The target is an Lcl C-terminal domain-containing protein from Betaproteobacteria.

Target sequence: MTTAHIPTVIGTPFAGGFYAGTVRIEGALHALIVAPKAEGQHEAARWNGSTDEVTGALSYNDGLANTKAMAADGSKLAQWALELNIGGFSDWYLPSLDELEILYRNLKPTEEKNYCWARSGINLHADEPTAPYTPDFPMQTTAKAFRSGGAEAFDPAWHWSSTQHAAHGSCAWMQDFSNGSQHDGRKGSEYRARAVRRIAIQ

Starting nanobody, numbered sequentially along the chain: QVQLVQSGGGLVQAGGSLRLSCAASVRLDDDYVLGWYRQAPGKQRELVADIGGFGSTNYADSGKGRFTISRDNAKNTVYLQMNRLKPEDTAVYYCHARDRREDDKQAWGQGTQVTVSS

Predicted starting complex, target first:
């Protein structure tokens, strides 16, 4: 049995989307795959139809578990993600906050300076040790399709994560793809989302 | 169009305190992120602190532990309490408001000089 080869270059077409880096989930590394923009970006949408707390959507690194919990609560955005069929795959989901950070760090669309806060860019679920952002790091992605103006580029705007805010249950976490800021947003407000999937690395 | 009017700057001795205020011309809802930036001569404008509609805060390392950002949504005002000021805090401080919705609208205050003497 041949083991699938995981790409090493960010933005490589792979497994129904594009290779976006790695994330650690329950001790195991996973390849993170971002969906093509045309099929896997949702226009601005509510995180959920209700602002009530959603049981089970608090993981910082397991966006699949969060997305399933959101969908079970009736989130139309999460149901959309779980119903996707792209590239013959049906295991798409909304990225958790730390998965979303990996997307920003590797696929930053613009040359704008990064927002530098005390813990900006510290990601406990990344494969390698991380450091806080500097104004110049992360740099704009070298993946051409993901640079601003490219067909796959993230809009330089706020994107939903599937991570509910633990202290403010009417809110969920977001990341701004213009400068890497992270803040909570009101669940009833409308923001973009982009689906991902993952592949366990043996 | 949001206009931001700042007050509270000035000259202070090292170790002193200042409170900066910034009032918005219109109601700022919970989807605005409000913040303070600063720019020293010859340097790029840098974040000092920001605050979301429900009170989540971020601080730059340079002021962490000494500066406190707060907002009063009823008064459409954001504050920066600056304690234990150092000469390196000398800069023009700018209030900033950013609408996080699809438009990504933002506005800047006029700037307030803060000068910390030794």
């Amino acid at each position: 049995m041949t083991t699938a080869h995981i790409p090493t270059v960010i933005g490589t077409p792979f497994a129904g989307g594009f290779y976006a880096g790695t994330v650690r989930i329950e001790g195991a590394l996973h390849a993170l795959i971002v969906a093509p923009k045309a099929e896997g970006q949702h226009e601005a949408a509510r995180w959920n139809g209700s602002t009530d707390e959603v049981t089970g959507a608090l993981s910082y690194n397991d966006g699949l578990a969060n997305t399933k919990a959101m969908a079970a609560d009736g989130s139309k955005l999460a149901q959309w993600a779980l119903e996707l069929n792209i590239g013959g795959f049906s295991d798409w989901y909304l990225p958790s906050l730390d998965e979303l950070e990996i997307l920003y760090r590797n696929l930053k669309p613009t040359e704008e300076k990064n927002y530098c806060w005390a813990r900006s860019g510290i990601n406990l679920h990344a494969d390698e040790p991380t450091a806080p952002y500097t104004p110049d790091f992360p740099m704009q992605t070298t993946a051409k399709a993901f640079r601003s103006g490219g067909a796959e580029a993230f809009d330089p705007a706020w994107h939903w994560s599937s991570t509910q805010h633990a202290a403010h249950g009417s809110c969920a976490w977001m990341q701004d793809f213009s400068n890497g800021s992270q803040h909570d947003g009101r669940k009833g407000s409308e923001y973009r989302a982009r689906a991902v999937r993952r592949i366990a690395i043996q | 169009q949001v206009q931001l009017v700042q007050s509270g700057g000035g000259l202070v001795q090292a170790g002193g305190s200042l409170r900066l205020s910034c009032a918005a011309s219109v109601r700022l809802d919970d989807d605005y992120v409000l913040g303070w930036y600063r720019q020293a001569p010859g340097k790029q404008r840098e974040l000092v602190a920001d605050i979301g509609g429900f009170g989540s805060t971020n601080y730059a390392d340079s002021g962490k532990g000494r500066f406190t950002i707060s907002r009063d949504n009823a008064k459409n005002t954001v504050y920066l309490q600056m304690n234990r000021l150092k000469p390196e805090d000398t800069a023009v401080y700018y209030c900033h408001a950013r609408d996080r919705r699809e438009d990504d609208k933002q506005a800047w205050g006029q700037g307030t000089q803060v000068t910390v003497s030794s």

All structures and binding changes here are computed from a model's prediction of each variant's interface, and none is measured.

The R101→F variant is dropped, as it is predicted to bind the target worse. R101, in the binder's CDR3, only grazes target Y191. With phenylalanine there, the complex has no reliable pose. So light a contact does little to explain the loss, though a flexible, charged side chain may suit this peripheral spot better than a hydrophobic ring.

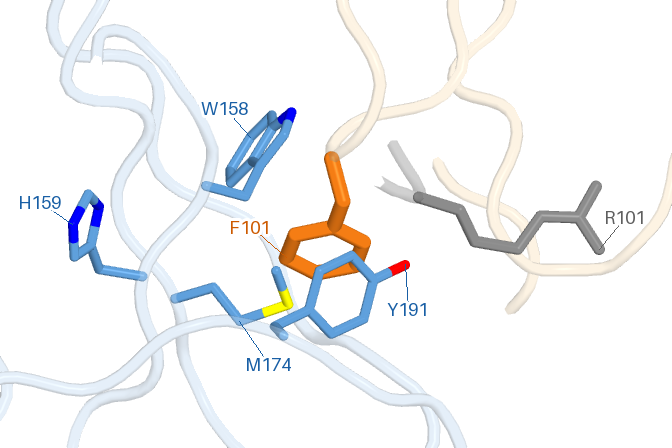
R101→F on the starting pose near target W158, M174 and Y191, with the old side chain gray, the new one orange and target residues blue. Here and below, any dashes link polar atoms that lie close in one sampled model; the text goes by what most predictions agree on, which may be fewer bonds.

For predicted binding, N58→D with Y59→H is harmful. In the binder's CDR2, N58 rests against target Y115 and W117 and hydrogen bonds to H183 and the backbone of Q182. Binder Y59 makes a backbone-to-backbone hydrogen bond with target A118. The variant's placement is uncertain. Aspartate trades the amide's hydrogen bond donor for a negative charge, a plausible cost, but the two mutations cannot be separated.

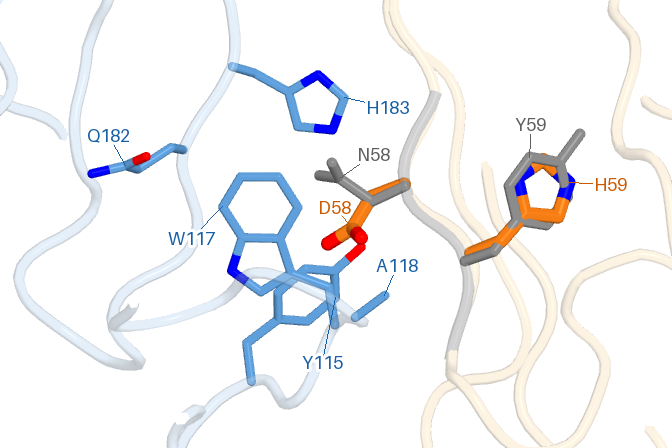
N58→D and Y59→H on the starting pose, with target Y115, W117, A118, Q182 and H183.

Following R100→M and E102→D in CDR3, the binder is predicted to hold the target far more tightly. Binder R100 lay against target W158 and Y191 and hydrogen bonded to the backbone of D184. Methionine gives up that bond, keeps the aromatic contacts and adds target M174. A flexible, uncharged chain probably suits this hydrophobic patch. Neither E102 nor D102 touches the target consistently, so M100 is the likelier cause, though it is not isolated. Binder K64 also loses contact with target A118. Both mutations carry forward, and this variant becomes the current lead.

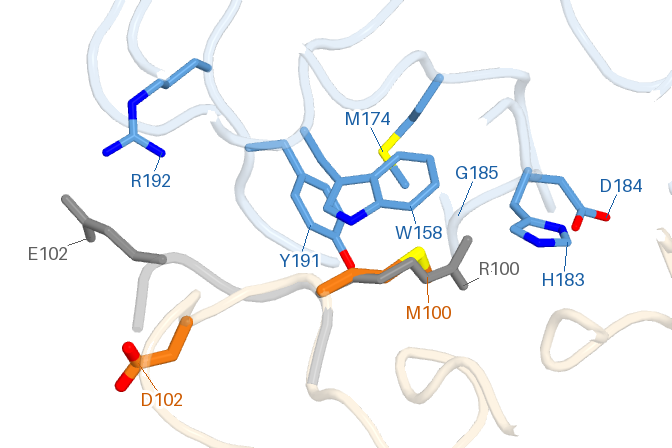
R100→M and E102→D, with target W158, M174, D184 and Y191.

If the binder undergoes I51→T, its complex is expected to form less readily. Either side chain at this CDR2 position only brushes target H183. Elsewhere, the current lead's salt bridge between binder D31 and target R186 disappears. The effect may be indirect, with the smaller, polar threonine supporting the loop less well.

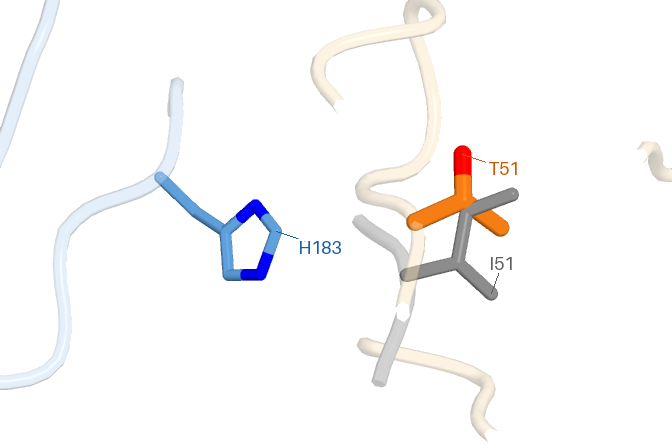
I51→T beside target H183.

The D31→Y, I51→Y variant is discarded, with far worse predicted binding. Besides pairing with target R186, the binder's CDR1 residue D31 hydrogen bonds to target S189 and Y191. Tyrosine removes its charge, while the second tyrosine adds bulk where binder I51 hardly meets the target. No dependable pose emerges, and either mutation could be responsible.

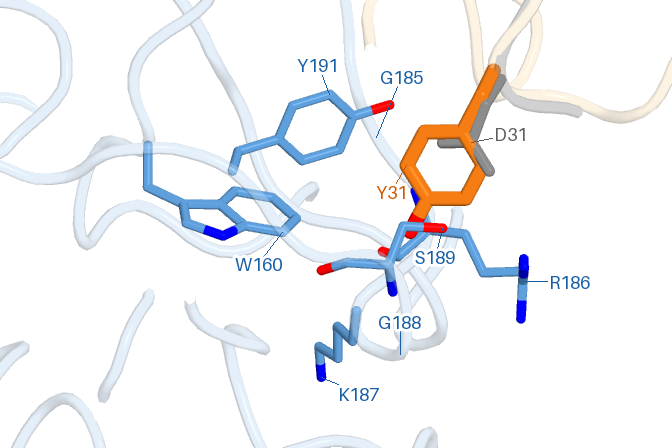
D31→Y on the lead's pose, with target R186, S189 and Y191.

In the model, R98→F is very damaging to binding. R98, in the binder's CDR3, forms a salt bridge with target D176. Phenylalanine offers that carboxylate neither a charge nor a hydrogen bond, and the binder is no longer placed with confidence. The ion pair appears to be an important anchor.

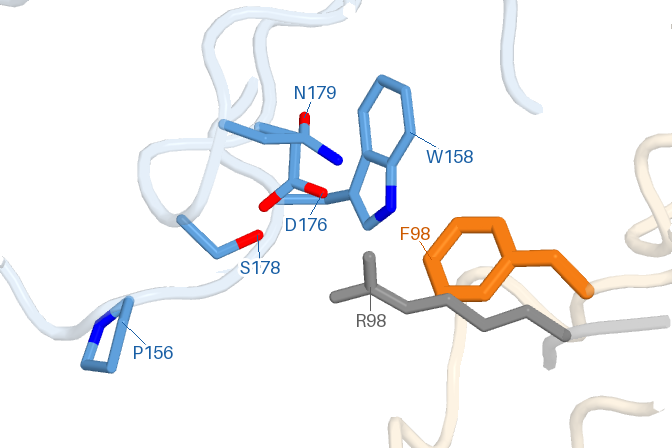
R98→F, with target W158, D176, S178 and N179.

With N58→Y, the binder should, by prediction, bind much less tightly. In the current lead, binder N58 sits against target W117 and hydrogen bonds to H183. The tyrosine variant has no settled pose. An aromatic neighbor does not guarantee room for another ring, and the compact amide probably fits where tyrosine cannot.

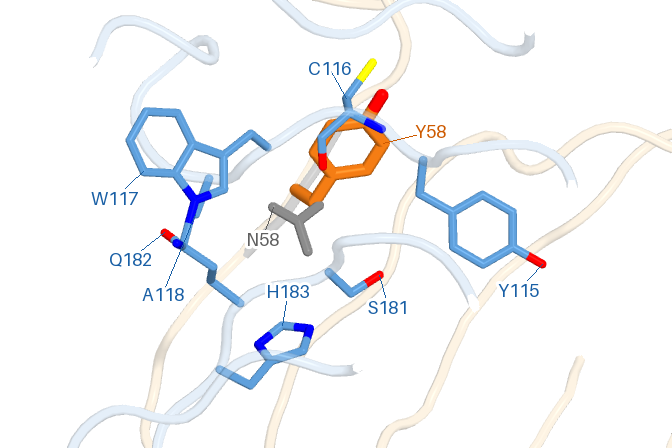
N58→Y on the lead's pose, with target Y115, W117, Q182 and H183.

If binder M100 undergoes M100→F, the complex is predicted to form far less readily. Methionine nestles against target W158, M174 and Y191, whereas phenylalanine leaves the binding arrangement unresolved. Both are hydrophobic, so shape is the likely difference: a chain can bend to fit where a rigid ring cannot.

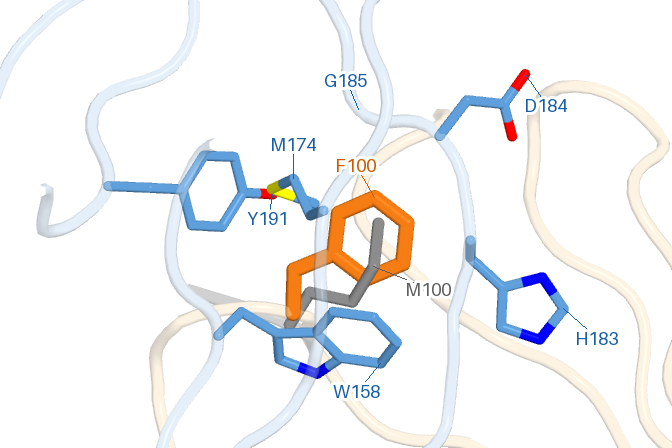
M100→F on the lead's pose, with target W158, M174 and Y191.

The D30→E, F54→Y variant is set aside, since its computed binding is far worse. In CDR1, binder D30 now only skims target R186, and glutamate makes no lasting contact. In CDR2, tyrosine retains the packing of F54 against target H168, C171 and R186, adding a hydrogen bond to R186 and another from its backbone to H168. Binder L47 gains contact with target W117, but binder D31 loses its salt bridge to R186. These contacts do not clearly account for so large a decline, and they show that added hydrogen bonds need not mean a better design.

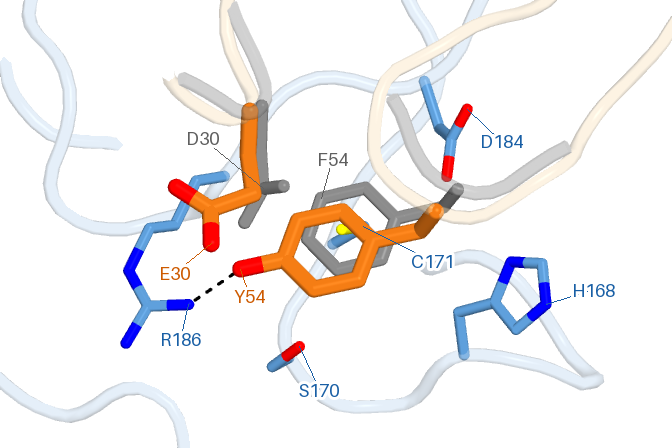
F54→Y and D30→E, with target H168, C171 and R186.

For modelled binding, D31→I together with D50→Y is severely harmful. Isoleucine cannot reproduce the polar bonds of binder D31 to target R186, S189 and Y191. In CDR2, binder D50 touches and hydrogen bonds to target H183, and tyrosine may crowd that spot. The pose becomes unreliable, and the blame cannot be divided.

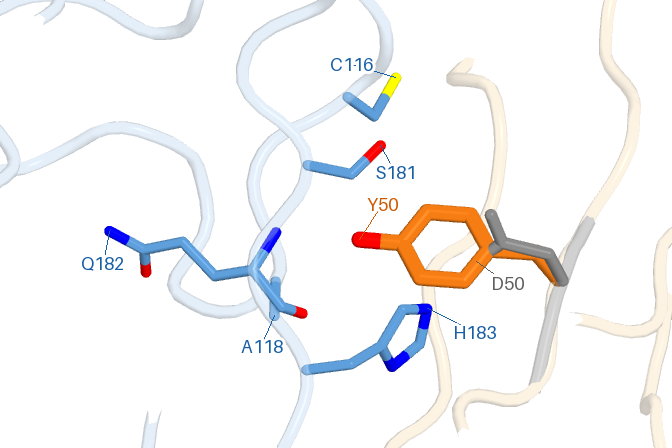
D50→Y on the lead's pose, with target S181, Q182 and H183.

Following N58→T, the binder's predicted grip is much weaker, and no convincing pose remains. Threonine is small and polar, but it branches early and may not reach target W117 and H183 as asparagine does. Taken with the aspartate and tyrosine variants, this suggests that binder position 58 needs the amide itself.

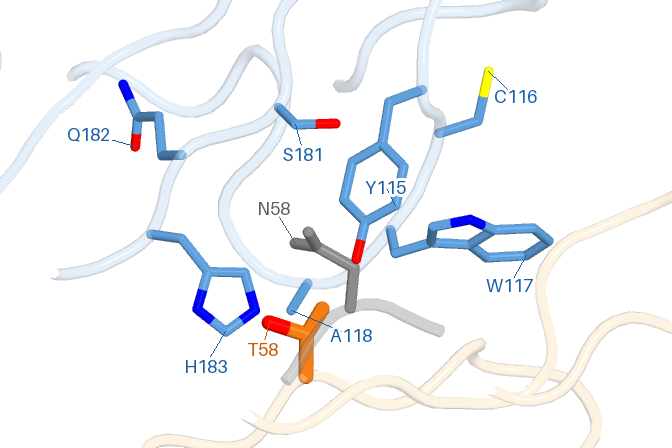
N58→T, with target Y115, W117, Q182 and H183.

If the binder takes on D31→T and D50→T, the complex is expected to form much less readily. Its geometry is uncertain. Threonine can hydrogen bond, but it lacks the charge and reach of the aspartates that engage target R186, S189 and Y191 from CDR1 and H183 from CDR2. Polarity alone seems insufficient at one or both positions.

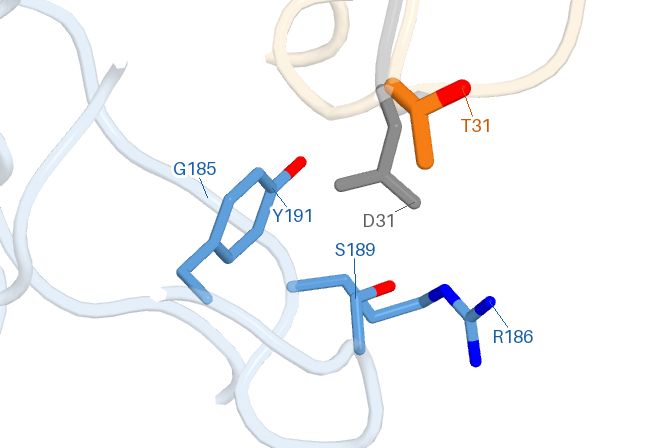
D31→T on the lead's pose, with target R186, S189 and Y191.

The D31→G variant is dropped for far worse predicted binding. Glycine makes no stable contact, so the bonds to target R186, S189 and Y191 all go. Here binder position 31 changes alone, which gives the clearest evidence that its aspartate matters, although glycine may also loosen the loop.

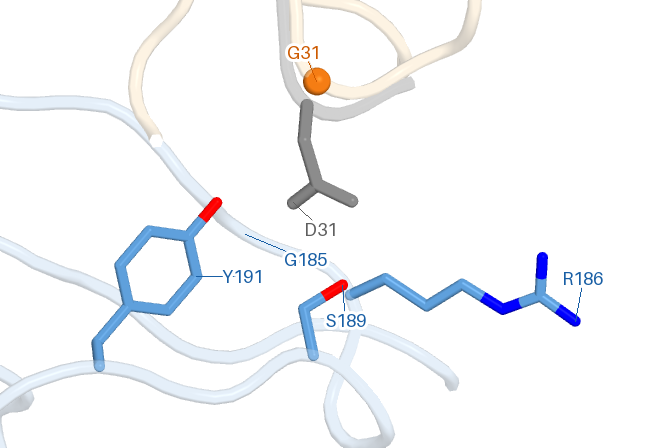
D31→G, with target G185, R186, S189 and Y191.

For predicted binding, S56→T is beneficial. In the binder's CDR2, S56 hydrogen bonds to target H183 and D184. Threonine keeps the bond to D184, exchanges the one to H183 for one to H165, and packs against W173 and H183. Its extra methyl group probably fills space while the hydroxyl stays engaged. Binder L47 also gains contact with target W117. Binder D31 loses its salt bridge to target R186, so that loss alone is a poor explanation for earlier declines. T56 joins M100 and D102 in the current lead.

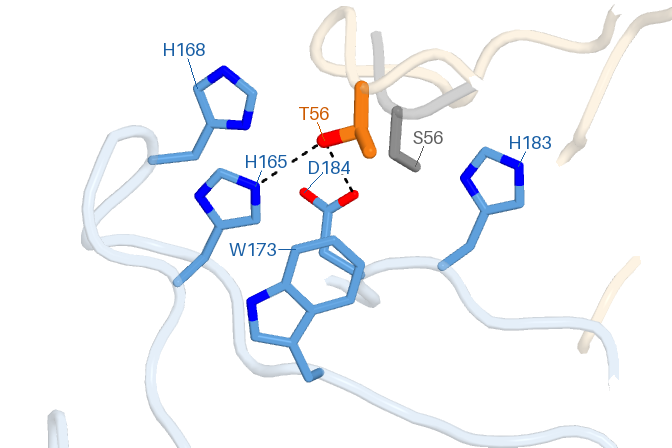
S56→T, with target H165, W173, H183 and D184.

After G52→D and Y59→S in CDR2, the binder is predicted to bind far less tightly and has no well-defined pose. Binder G52 lies just within reach of target H183, and aspartate would add bulk and charge near target D184. Serine could in principle keep the backbone bond of binder Y59 to target A118, but the lost ring may have supported it. Neither mutation is tested alone.

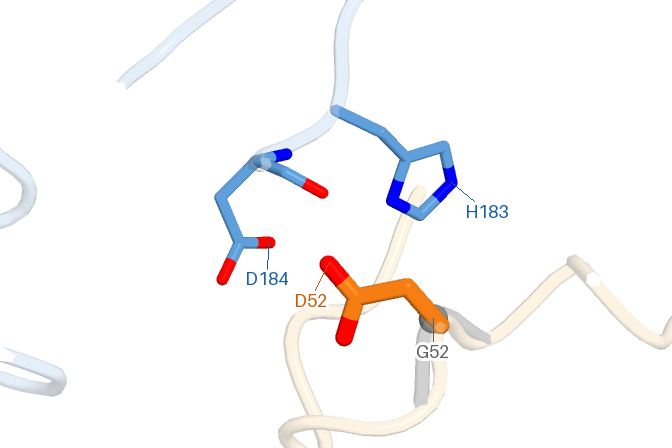
G52→D on the lead's pose, with target H183 and D184.

If M100→F is made in the lead that now carries T56, the complex is again expected to form far less readily. The methionine's packing against target W158, M174 and Y191 gives way to an uncertain pose. The improvement in CDR2 evidently does not offset a ring at this position.

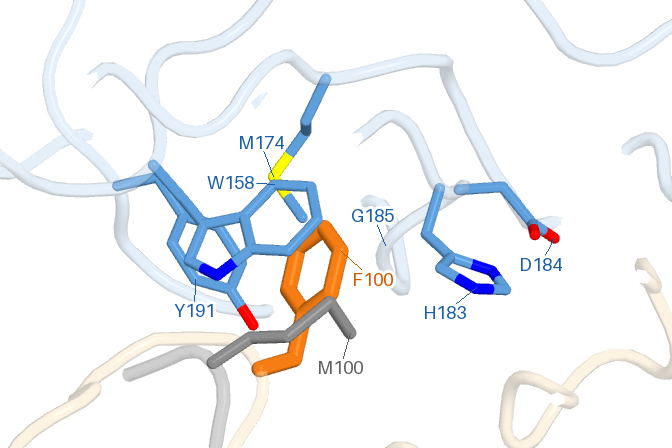
M100→F on the pose of the T56 lead, with target W158, M174 and Y191.

The R98→H, M100→L variant is not kept, as its modelled binding is worse. Leucine touches the same target residues as methionine: W158, M174 and Y191. Histidine, shorter than arginine and mostly neutral, leans on target W158 and forfeits the salt bridge to D176. That loss is the likelier cause, in line with R98→F, though leucine may contribute.

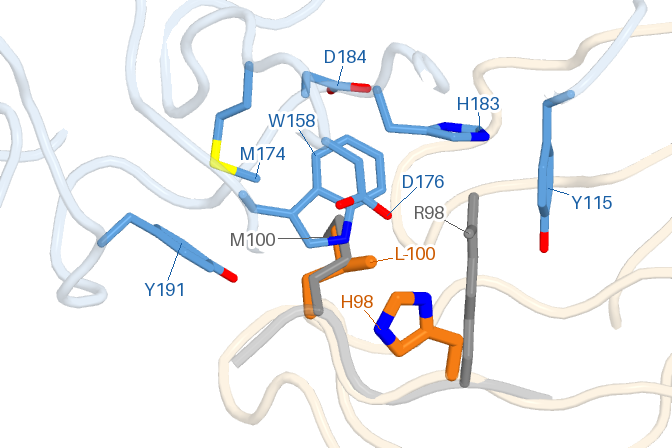
M100→L and R98→H, with target W158, M174, D176 and Y191.

For computed binding, D31→E with G52→Q is highly detrimental, and the binder's position cannot be trusted. Glutamate preserves the charge but may overshoot the hydrogen bonds that binder D31 makes to target S189 and Y191. Glutamine adds a long side chain close to target H183, where glycine had none. Either could spoil the fit.

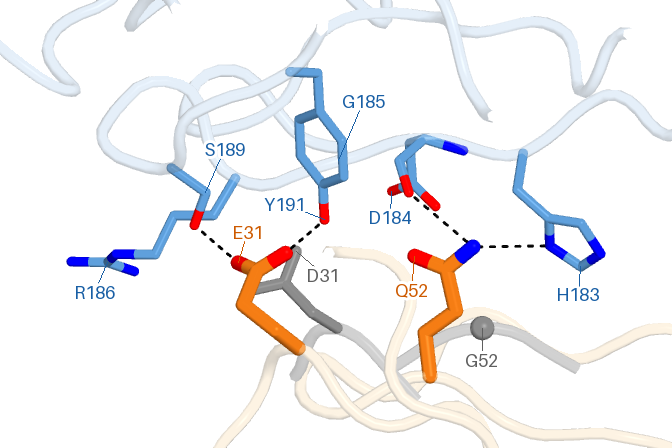
D31→E and G52→Q on the lead's pose, with target H183, D184, S189 and Y191.

The best design overall carries S56→T, R100→M and E102→D. It has a confidently modelled interface and is predicted to bind far better than the starting nanobody.

Final sequence: QVQLVQSGGGLVQAGGSLRLSCAASVRLDDDYVLGWYRQAPGKQRELVADIGGFGTTNYADSGKGRFTISRDNAKNTVYLQMNRLKPEDTAVYYCHARDMRDDDKQAWGQGTQVTVSS

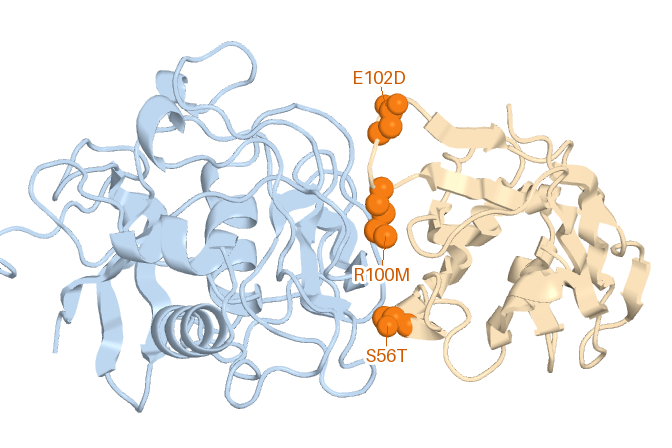
The final complex, with the target pale blue, the binder pale orange and the side chains that differ from the start as orange spheres.

The predictions favor a binder that meets the target's W158, M174 and Y191 patch with a flexible hydrophobic side chain, methionine at position 100. They favor arginine at binder position 98 to pair with target D176, and aspartate at 31 to hydrogen bond with target S189 and Y191. Around target H183, they favor compact polar side chains: threonine at 56, which also reaches target H165, W173 and D184, and asparagine at 58, which also meets target W117.

Binder D50, G52, F54 and Y59 are worth retaining, although each was changed only alongside another mutation. Keeping I51 and R101 is favored too, despite their light contacts. In the final model, the framework also takes part, with binder Y37 against target Y115 and L47 against Y115 and W117.

The predictions argue against aromatic rings at binder positions 58, 98, 100 and 101, against removing the charges at 31 and 98, and, less certainly, against adding bulk at 50 to 52. They favor side chains that closely match the shape and polarity of their site over ones that are simply larger or more hydrophobic.